Designing a nanobody against a DUF2384 domain-containing protein

The target is a DUF2384 domain-containing protein from Persicirhabdus sediminis.

Target sequence: MSSATLQQGLAFTLVENIKQKLACTDQEMASALGISLSTYARLKRTPNSSISQISSEKIYRILSAINTAYQTFDSEEDAELWLKYPSAELAGIPAHILLHEPGTTKVIQELRKIQQGVFA

Starting nanobody, numbered sequentially along the chain: QVKLQESGGGLVQPGESLTLSCAVSVRVSFPWTLGWYRQAPGKQREMVASIKFYPKTDYLDSVKGRFTVSRDNTKNTVKLQMNSLKPEDTAIYYCNARWSLKRRDEDYWGQGTQVTVSS

Computed backbone of the complex, before any changes:
């Protein structure tokens, strides 16, 4: 297990990749990380920036939901589109809902129902 | 149980239009790939149009620009709008629902509806 990345937290480029996958705004991602939009903007402009350990833990939680979607669908394309398309069961867009608890847990639970074929 | 029931087939003249509809017993907003296949006498069944649980569609080349697949999540239906019909479109048309998930490959069919385009 590599600990070097975790001492300073995750690279900001990972955050931007996740933002792109989820098609969310800087403001939404900043809120998910527990930081201000102005702090987000500074990290974005700073070469080789990293997020805090606390923000990294939130990213790992968000990644858990994204990875569960990848494990559910035939392709990553389908998983990402499911995340970005409104869900009647969740009453919203999973990519937005998963950014905060209890939404992250609800998205994972819905994906597990889909994997098991629970329709009613 | 997934149940599919087609309607809207019939006999038409070349150049006319038909709308096929498929009532689906499961929520169409679930991760189904829904679609329409057709089978002419003596030929293999072929995919005509498909639509994923998000609005990505795919079409048989010979029907592109003439046919449009859509779904209505509130009415729980899948439709195929068929314009500029040709005698070669004559076939039994089947509604299909495919559960496109890792480790699950489930496929359900309606009983079919006849479309006949006279010459």
């Amino acid at each position: 297990m590599s600990s070097a990345t975790l001492q300073q937290g995750l690279a900001f480029t990972l955050v931007e990749n996740i933002k792109q996958k989820l098609a969310c705004t800087d403001q939404e991602m900043a809120s998910a990380l527990g930081i201000s939009l102005s702090t987000y903007a500074r990290l974005k402009r700073t070469p080789n920036s990293s997020i805090s350990q606390i923000s990294s833990e939130k990213i790992y939680r968000i990644l858990s939901a994204i990875n569960t979607a990848y494990q559910t669908f035939d392709s990553e394309e389908d998983a990402e589109l499911w995340l970005k398309y409104p869900s009647a069961e969740l009453a919203g867009i999973p990519a937005h809902i998963l950014l905060h608890e209890p939404g992250t847990t609800k998205v994972i639970q819905e994906l597990r129902k889909i994997q098991q074929g629970v329709f009613a | 149980q997934v149940k599919l029931q087609e309607s809207g087939g019939g006999l038409v003249q070349p150049g006319e239009s038909l709308t096929l509809s498929c009532a689906v017993s499961v929520r169409v907003s679930f991760p189904w790939t829904l679609g329409w296949y057709r089978q002419a006498p003596g030929k293999q069944r072929e995919m005509v149009a498909s639509i994923k649980f998000y609005p990505k569609t795919d079409y048989l080349d010979s029907v592109k620009g003439r046919f449009t697949v859509s779904r209505d999540n509130t009415k729980n239906t899948v439709k195929l709008q068929m314009n500029s019909l040709k005698p070669e479109d004559t076939a039994i048309y089947y509604c299909n629902a495919r559960w496109s998930l890792k480790r699950r490959d489930e496929d359900y069919w309606g009983q079919g509806t006849q479309v006949t385009v006279s010459s």

All structures and binding outcomes here are predicted by modelling the two proteins together, and none is measured.

In the first round, how does R104L in the binder's CDR3 compare with the starting design?

Result: It ranks worse. Arg104 only grazes the target's Gln116 and Gly117, yet with leucine there the complex cannot be modelled reliably. So faint a contact does not explain the decline, and the starting sequence remains the working design.

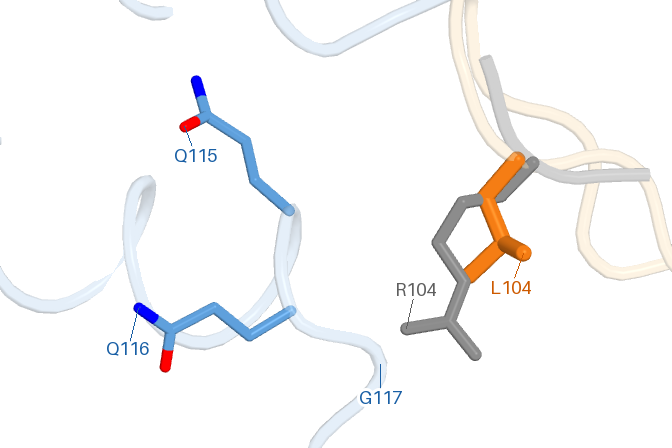
R104L beside the target's Gln115, Gln116 and Gly117, with the old side chain in gray, the new one in orange and target residues in blue. Only one of the repeated predictions is pictured each time, with dashes for its possible hydrogen bonds; the description keeps to bonds found in a majority of the models.

What happens when the binder's CDR1 takes the paired mutations F30Y/P31G?

Result: The ranking is about the same. Originally, Phe30 rests against the target's Phe119, and Pro31 against its Phe73 and Ile114. The pair adds a hydroxyl and loosens the backbone, but yields no dependable pose in which to follow those contacts. Neither mutation can be judged separately, and neither is kept.

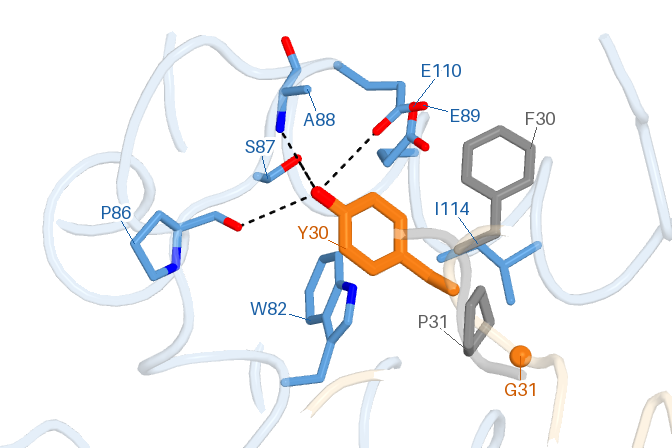
F30Y/P31G with nearby target residues including Trp82, Glu89, Glu110 and Ile114.

How does another CDR1 pair, V28G/W32Q, fare?

Result: The modelled interface improves, and both mutations enter the working design. Val28 has no consistent target contact, while Gly28 brushes the target's Val118. Trp32 lies against the target's Phe119, whereas the slimmer Gln32 meets Phe73.

Elsewhere, the binder's Arg104 reaches Phe119, its Phe53 trades Phe73 for Leu81, and its Asp105 comes near the like-charged Asp74 of the target. Less bulk and more backbone freedom may let CDR1 settle differently, though the gain cannot be assigned to either mutation alone.

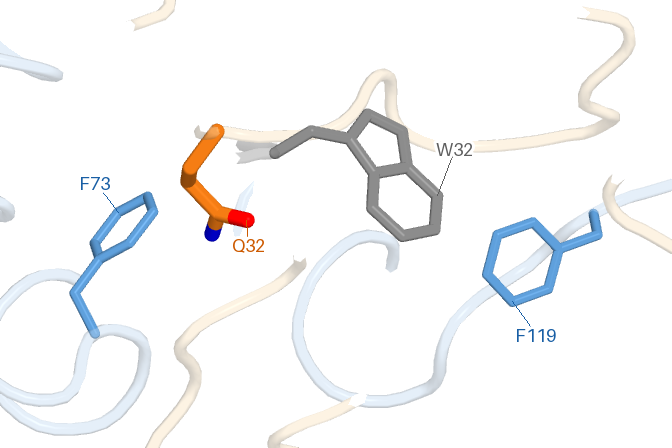
W32Q with the target's Phe73 and Phe119.

What is the effect of L101Q in CDR3?

Result: This mutation is expected to hurt binding and is dropped. The binder's Leu101 nestles among the target's Thr72, Phe73 and Ile114, a largely nonpolar patch. The glutamine variant has no trustworthy pose, but a plausible reading is that its amide would lose water there without finding hydrogen-bond partners.

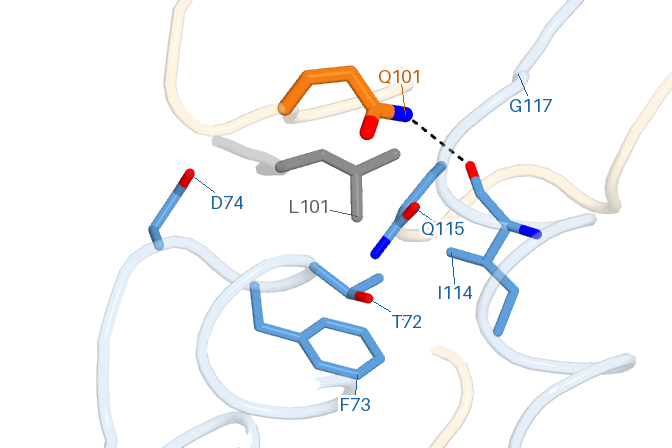
L101Q among target residues including Thr72, Phe73 and Ile114.

Where does R27I in CDR1 leave the design?

Result: It ranks worse and is set aside. The binder's Arg27 forms a salt bridge with the target's Glu89 in the starting design, but in the working design it merely skims Val118. Isoleucine removes the charge and gives an uncertain pose. The contacts offer no clear reason for the loss.

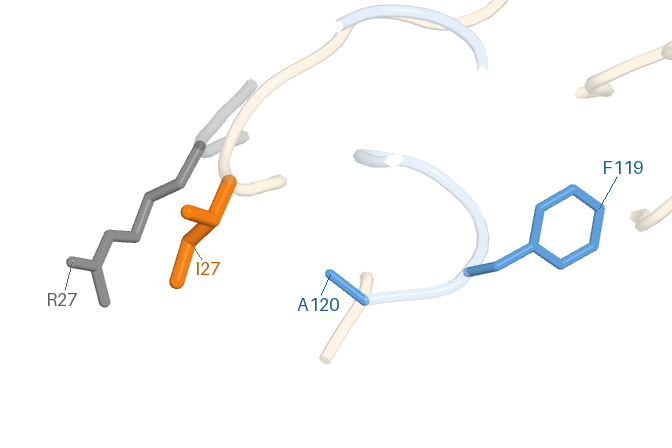
R27I near the target's Phe119 and Ala120.

Back in CDR3, what does L101H do?

Result: The design ranks worse, so Leu101 stays. Histidine puts a flat, polar ring in place of the leucine that touches the target's Thr72, Phe73 and Ile114, and no reliable arrangement emerges. Together with the glutamine result, this suggests that the patch prefers a hydrocarbon side chain.

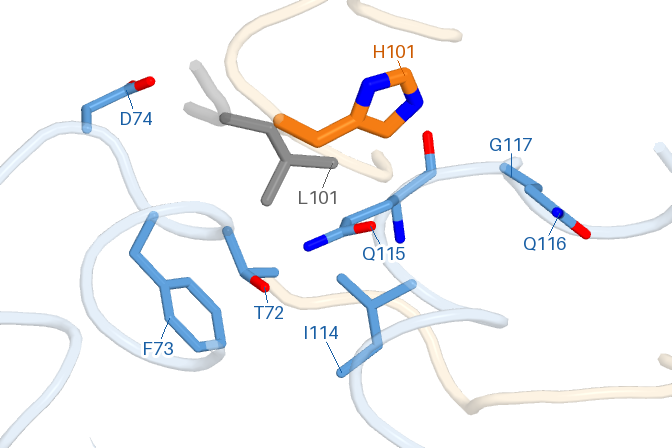
L101H with surrounding target residues including Thr72, Phe73, Asp74 and Ile114.

How does the design respond to S29K in CDR1?

Result: The modelled interface deteriorates, and the mutation is discarded. The binder's small Ser29 sits against Ile114 on a target helix, while the lysine variant cannot be placed with confidence. A long, charged side chain may be hard to accommodate so close to that nonpolar residue.

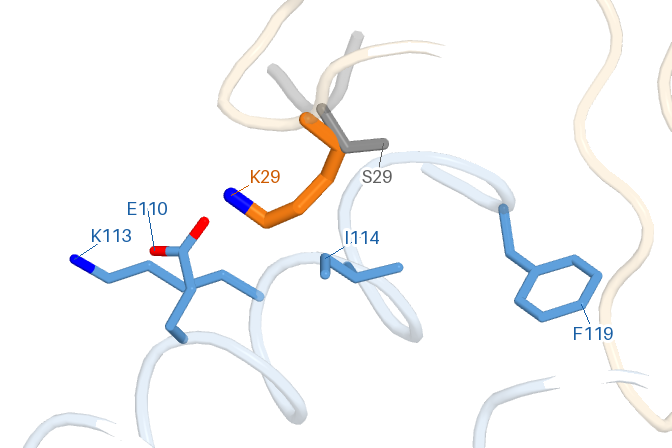
S29K near the target's Glu110, Lys113, Ile114 and Phe119.

What comes of S29G/L101V, which shortens one side chain in CDR1 and another in CDR3?

Result: The pair ranks worse and is not carried forward. The binder's Ser29 and Leu101 both touch the target's Ile114, and Leu101 also reaches Thr72 and Phe73. Trimming both could leave that surface poorly covered. However, the variant's pose is unresolved, and either mutation might be responsible.

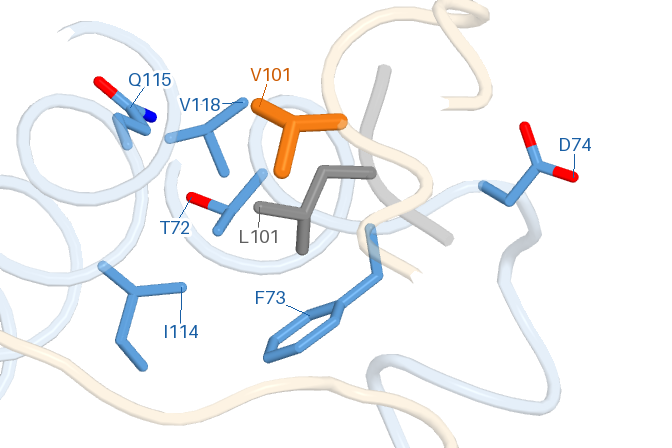
L101V with target residues including Thr72, Phe73 and Ile114.

How does R104V in CDR3 compare with the working design?

Result: It ranks better and is adopted. Arg104 leans on the target's Phe119, whereas Val104 only brushes Gln115. The new contacts lie mostly elsewhere: the binder's Val2 and Val26 meet the target's Val118, and Ser29 forms a backbone-to-backbone hydrogen bond with Gly117. The binder's Phe53 loses touch with Leu81.

A compact side chain may give this end of the target room to settle against the nanobody. Simply removing the charge seems an incomplete explanation, since leucine ranks worse at this position, although that comparison comes before the CDR1 mutations.

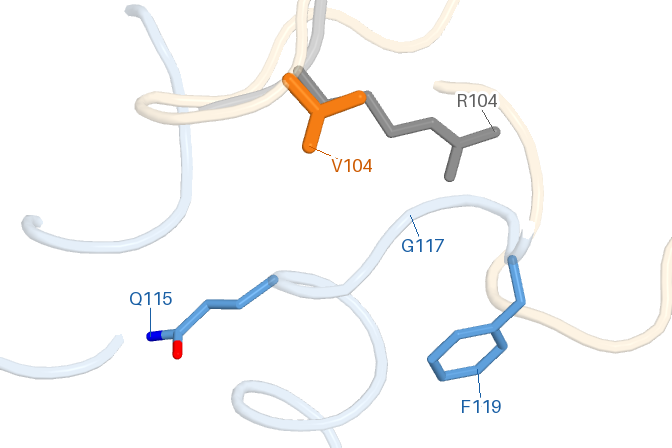
R104V with the target's Gln115, Gly117 and Phe119.

Turning to CDR2, what is the outcome of Y54T?

Result: The design ranks far worse, and Tyr54 is retained. This binder tyrosine hydrogen-bonds to the target's Asp78 and lays its ring against Leu81 and Tyr85. Threonine keeps only the Leu81 contact, and the binder's Val26 also parts from Val118. Although threonine has a hydroxyl too, it probably lacks the reach and broad surface needed to span this site.

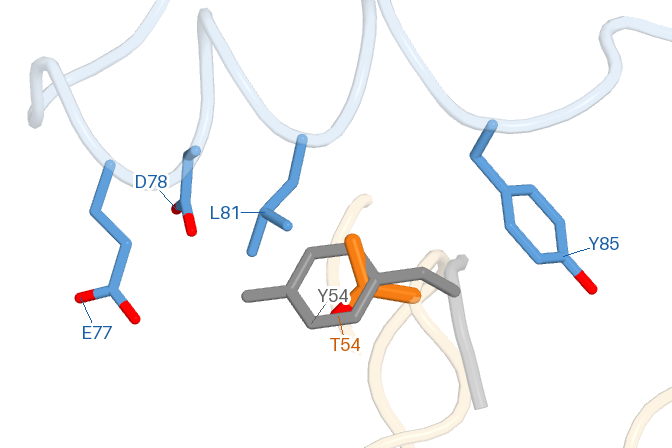
Y54T with the target's Glu77, Asp78, Leu81 and Tyr85.

What follows from S29P in CDR1?

Result: The modelled interface deteriorates sharply, so serine stays. The binder's Ser29 touches the target's Ile114 and shares a backbone hydrogen bond with Gly117. Proline contacts Ile114, Gly117 and Val118, but the hydrogen bond disappears. The binder's Val2 and Val26 also leave Val118, and its Trp99 leaves Gly117.

Proline has no backbone NH and restricts the loop's shape, which may disturb the fit well beyond its own position. A residue can touch more of the target while the design as a whole suffers.

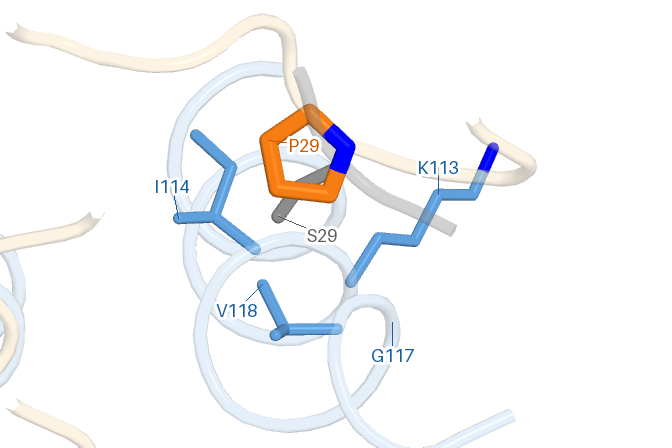
S29P with the target's Lys113, Ile114, Gly117 and Val118.

And what does P55G do in CDR2?

Result: It is expected to hurt binding greatly and is rejected. The binder's Pro55 rests against the target's Tyr85, while glycine makes no lasting contact. Farther away, Val2 and Val26 lose the target's Val118, and Ser29 loses its backbone bond to Gly117. Proline probably supplies both a nonpolar face for the aromatic ring and stiffness for the loop, neither of which glycine offers.

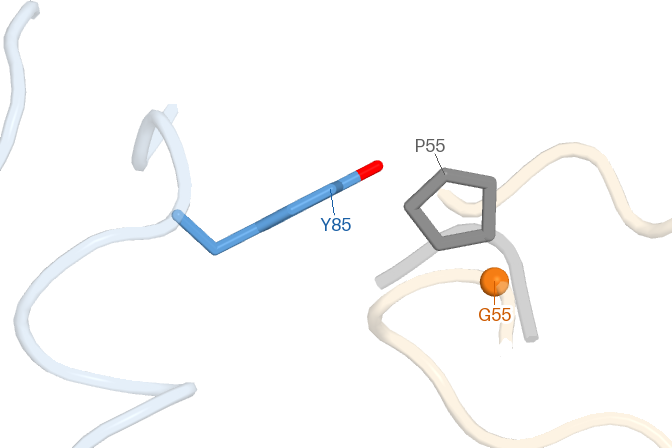
P55G beside the target's Tyr85.

How does S100R in CDR3 turn out?

Result: It ranks far worse and is left behind. The binder's Ser100 lies close against Asp74 in a target loop, with a hydrogen bond joining their backbones. Arginine replaces this arrangement with a salt bridge to Asp74, and the binder's Asp105 is no longer near that like charge.

Those electrostatic changes look attractive, but the binder's Lys102 loses its packing against Thr72, and Val26 loses Val118. The close backbone fit that a small residue allows appears to matter more than the charge pair.

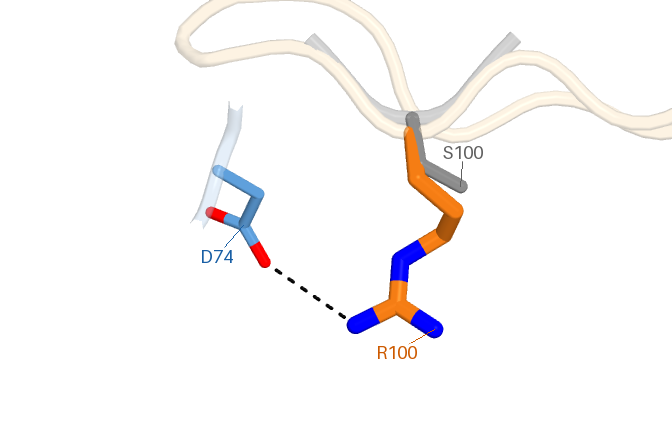
S100R beside the target's Asp74.

Returning to CDR2, what is the effect of P55R?

Result: The design ranks worse, and Pro55 remains. Arginine exchanges proline's nonpolar contact with the target's Tyr85 for a hydrogen bond. The binder's Phe53 now touches Tyr85 as well, and its Asn73 hydrogen-bonds to it.

As with glycine, though, Val2 and Val26 separate from the target's Val118, and the backbone bond between Ser29 and Gly117 goes. These shared losses suggest that proline helps orient the whole nanobody, a role that local hydrogen bonds do not replace.

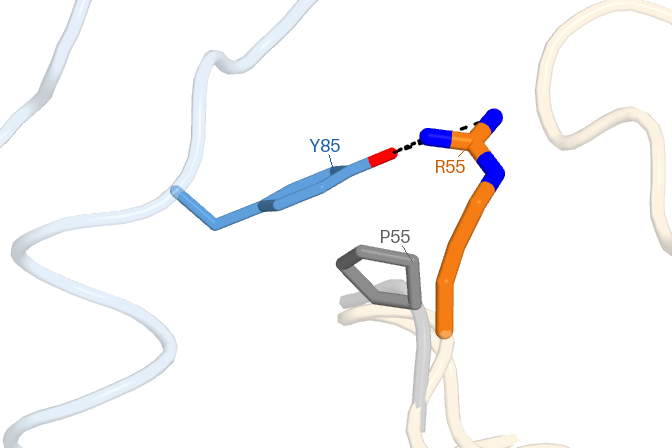
P55R beside the target's Tyr85.

What happens with W99Y in CDR3?

Result: The modelled interface deteriorates markedly, and the mutation is not kept. The binder's Trp99 covers the target's Gly117 and Val118, whereas tyrosine touches only Val118. The binder's Leu101 and Val104 gain contact with Val118, and Arg103 with Phe119. Meanwhile, Val2 and Val26 lose Val118, and Lys102 no longer presses against Thr72. Tyrosine's hydroxyl may be poorly suited to these nonpolar surroundings and force a rearrangement.

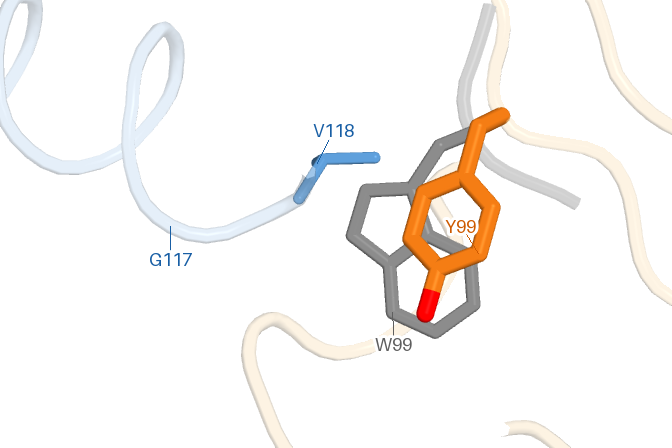
W99Y with the target's Gly117 and Val118.

At the same position, how does W99F fare?

Result: It is expected to help binding and joins the working design. Like tyrosine, Phe99 keeps tryptophan's contact with the target's Val118 and gives up Gly117. New backbone hydrogen bonds link the binder's Gln1 to Ala120 and its Gly28 to Ile114, while Phe30 gains contact with Phe73.

There are costs: the binder's Val2 leaves Val118, Ser29 loses its backbone bond to Gly117, and Lys52 loses a salt bridge to Asp78. Since phenylalanine and tyrosine differ only by a hydroxyl, their opposite outcomes suggest a preference for a smaller ring that is wholly nonpolar.

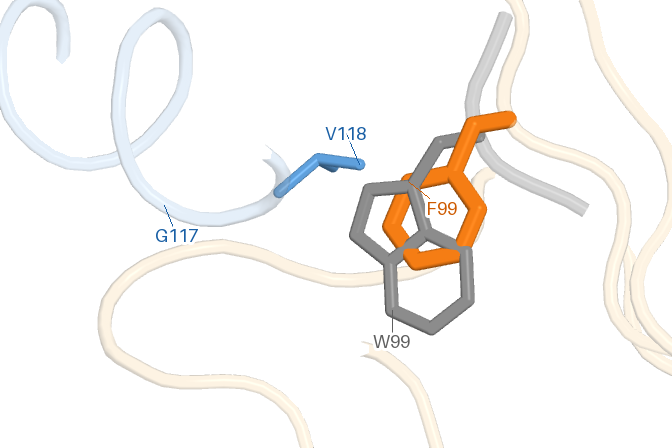
W99F with the target's Gly117 and Val118.

What does K102R, which preserves a positive charge in CDR3, do?

Result: It ranks far worse, so lysine stays. The binder's Lys102 runs along the target's Gln71, Thr72, Phe73 and Asp74. Its backbone pairs with that of Thr72, and it also hydrogen-bonds to the backbone of Asp74. Arginine gives no credible pose. Its broader, flat tip may not fit where lysine does, so matching the charge appears insufficient.

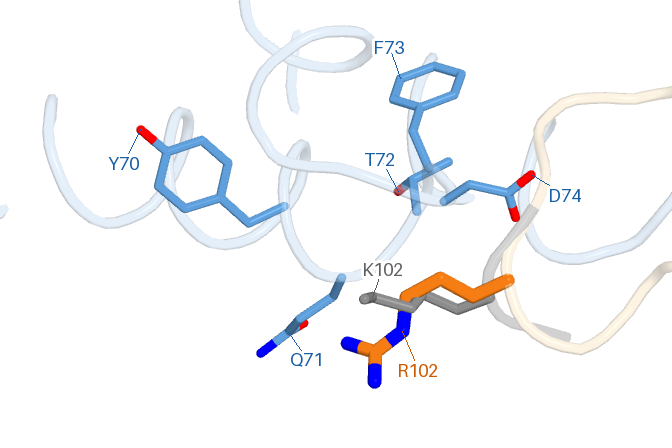
K102R along the target's Tyr70, Gln71, Thr72, Phe73 and Asp74.

The best design overall carries V28G/W32Q/W99F/R104V. It ranks far better than the start, and its predicted interface is moderately confident.

Final sequence: QVKLQESGGGLVQPGESLTLSCAVSVRGSFPQTLGWYRQAPGKQREMVASIKFYPKTDYLDSVKGRFTVSRDNTKNTVKLQMNSLKPEDTAIYYCNARFSLKRVDEDYWGQGTQVTVSS

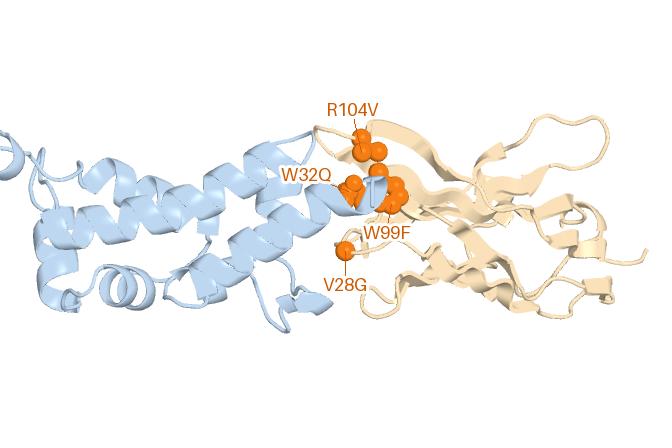
The whole final complex, with the target in pale blue, the binder in pale orange and the side chains that differ from the start as orange spheres.

For this target, the predictions favor nonpolar coverage combined with close backbone pairing. Along the target's Gln71 to Asp74, they favor a small serine at binder position 100, lysine at 102 and, between them, leucine at 101 reaching Phe73 and Ile114. Against the target's Leu81 and Tyr85, they favor a large aromatic side chain at 54 and a rigid proline at 55. The neighboring Phe53 covers Asp78, Leu81 and Trp82, though it is never varied.

Around the target's Ile114 to Phe119, the preferred binder residues are a small serine at 29, a nonpolar phenylalanine at 99 and a compact valine at 104, which ends up against Val118 and Phe119. Gly28 and Gln32 are favored as a pair, and Phe30 contributes an aromatic surface against Phe73, Trp82 and Ile114.

The predictions argue against polar side chains at 101, tyrosine at 99, lysine or proline at 29, isoleucine at 27, threonine at 54, glycine at 55 and arginine at 55, 100 or 102. They give little reason to add a salt bridge or hydrogen bond when it comes at the expense of the surrounding fit.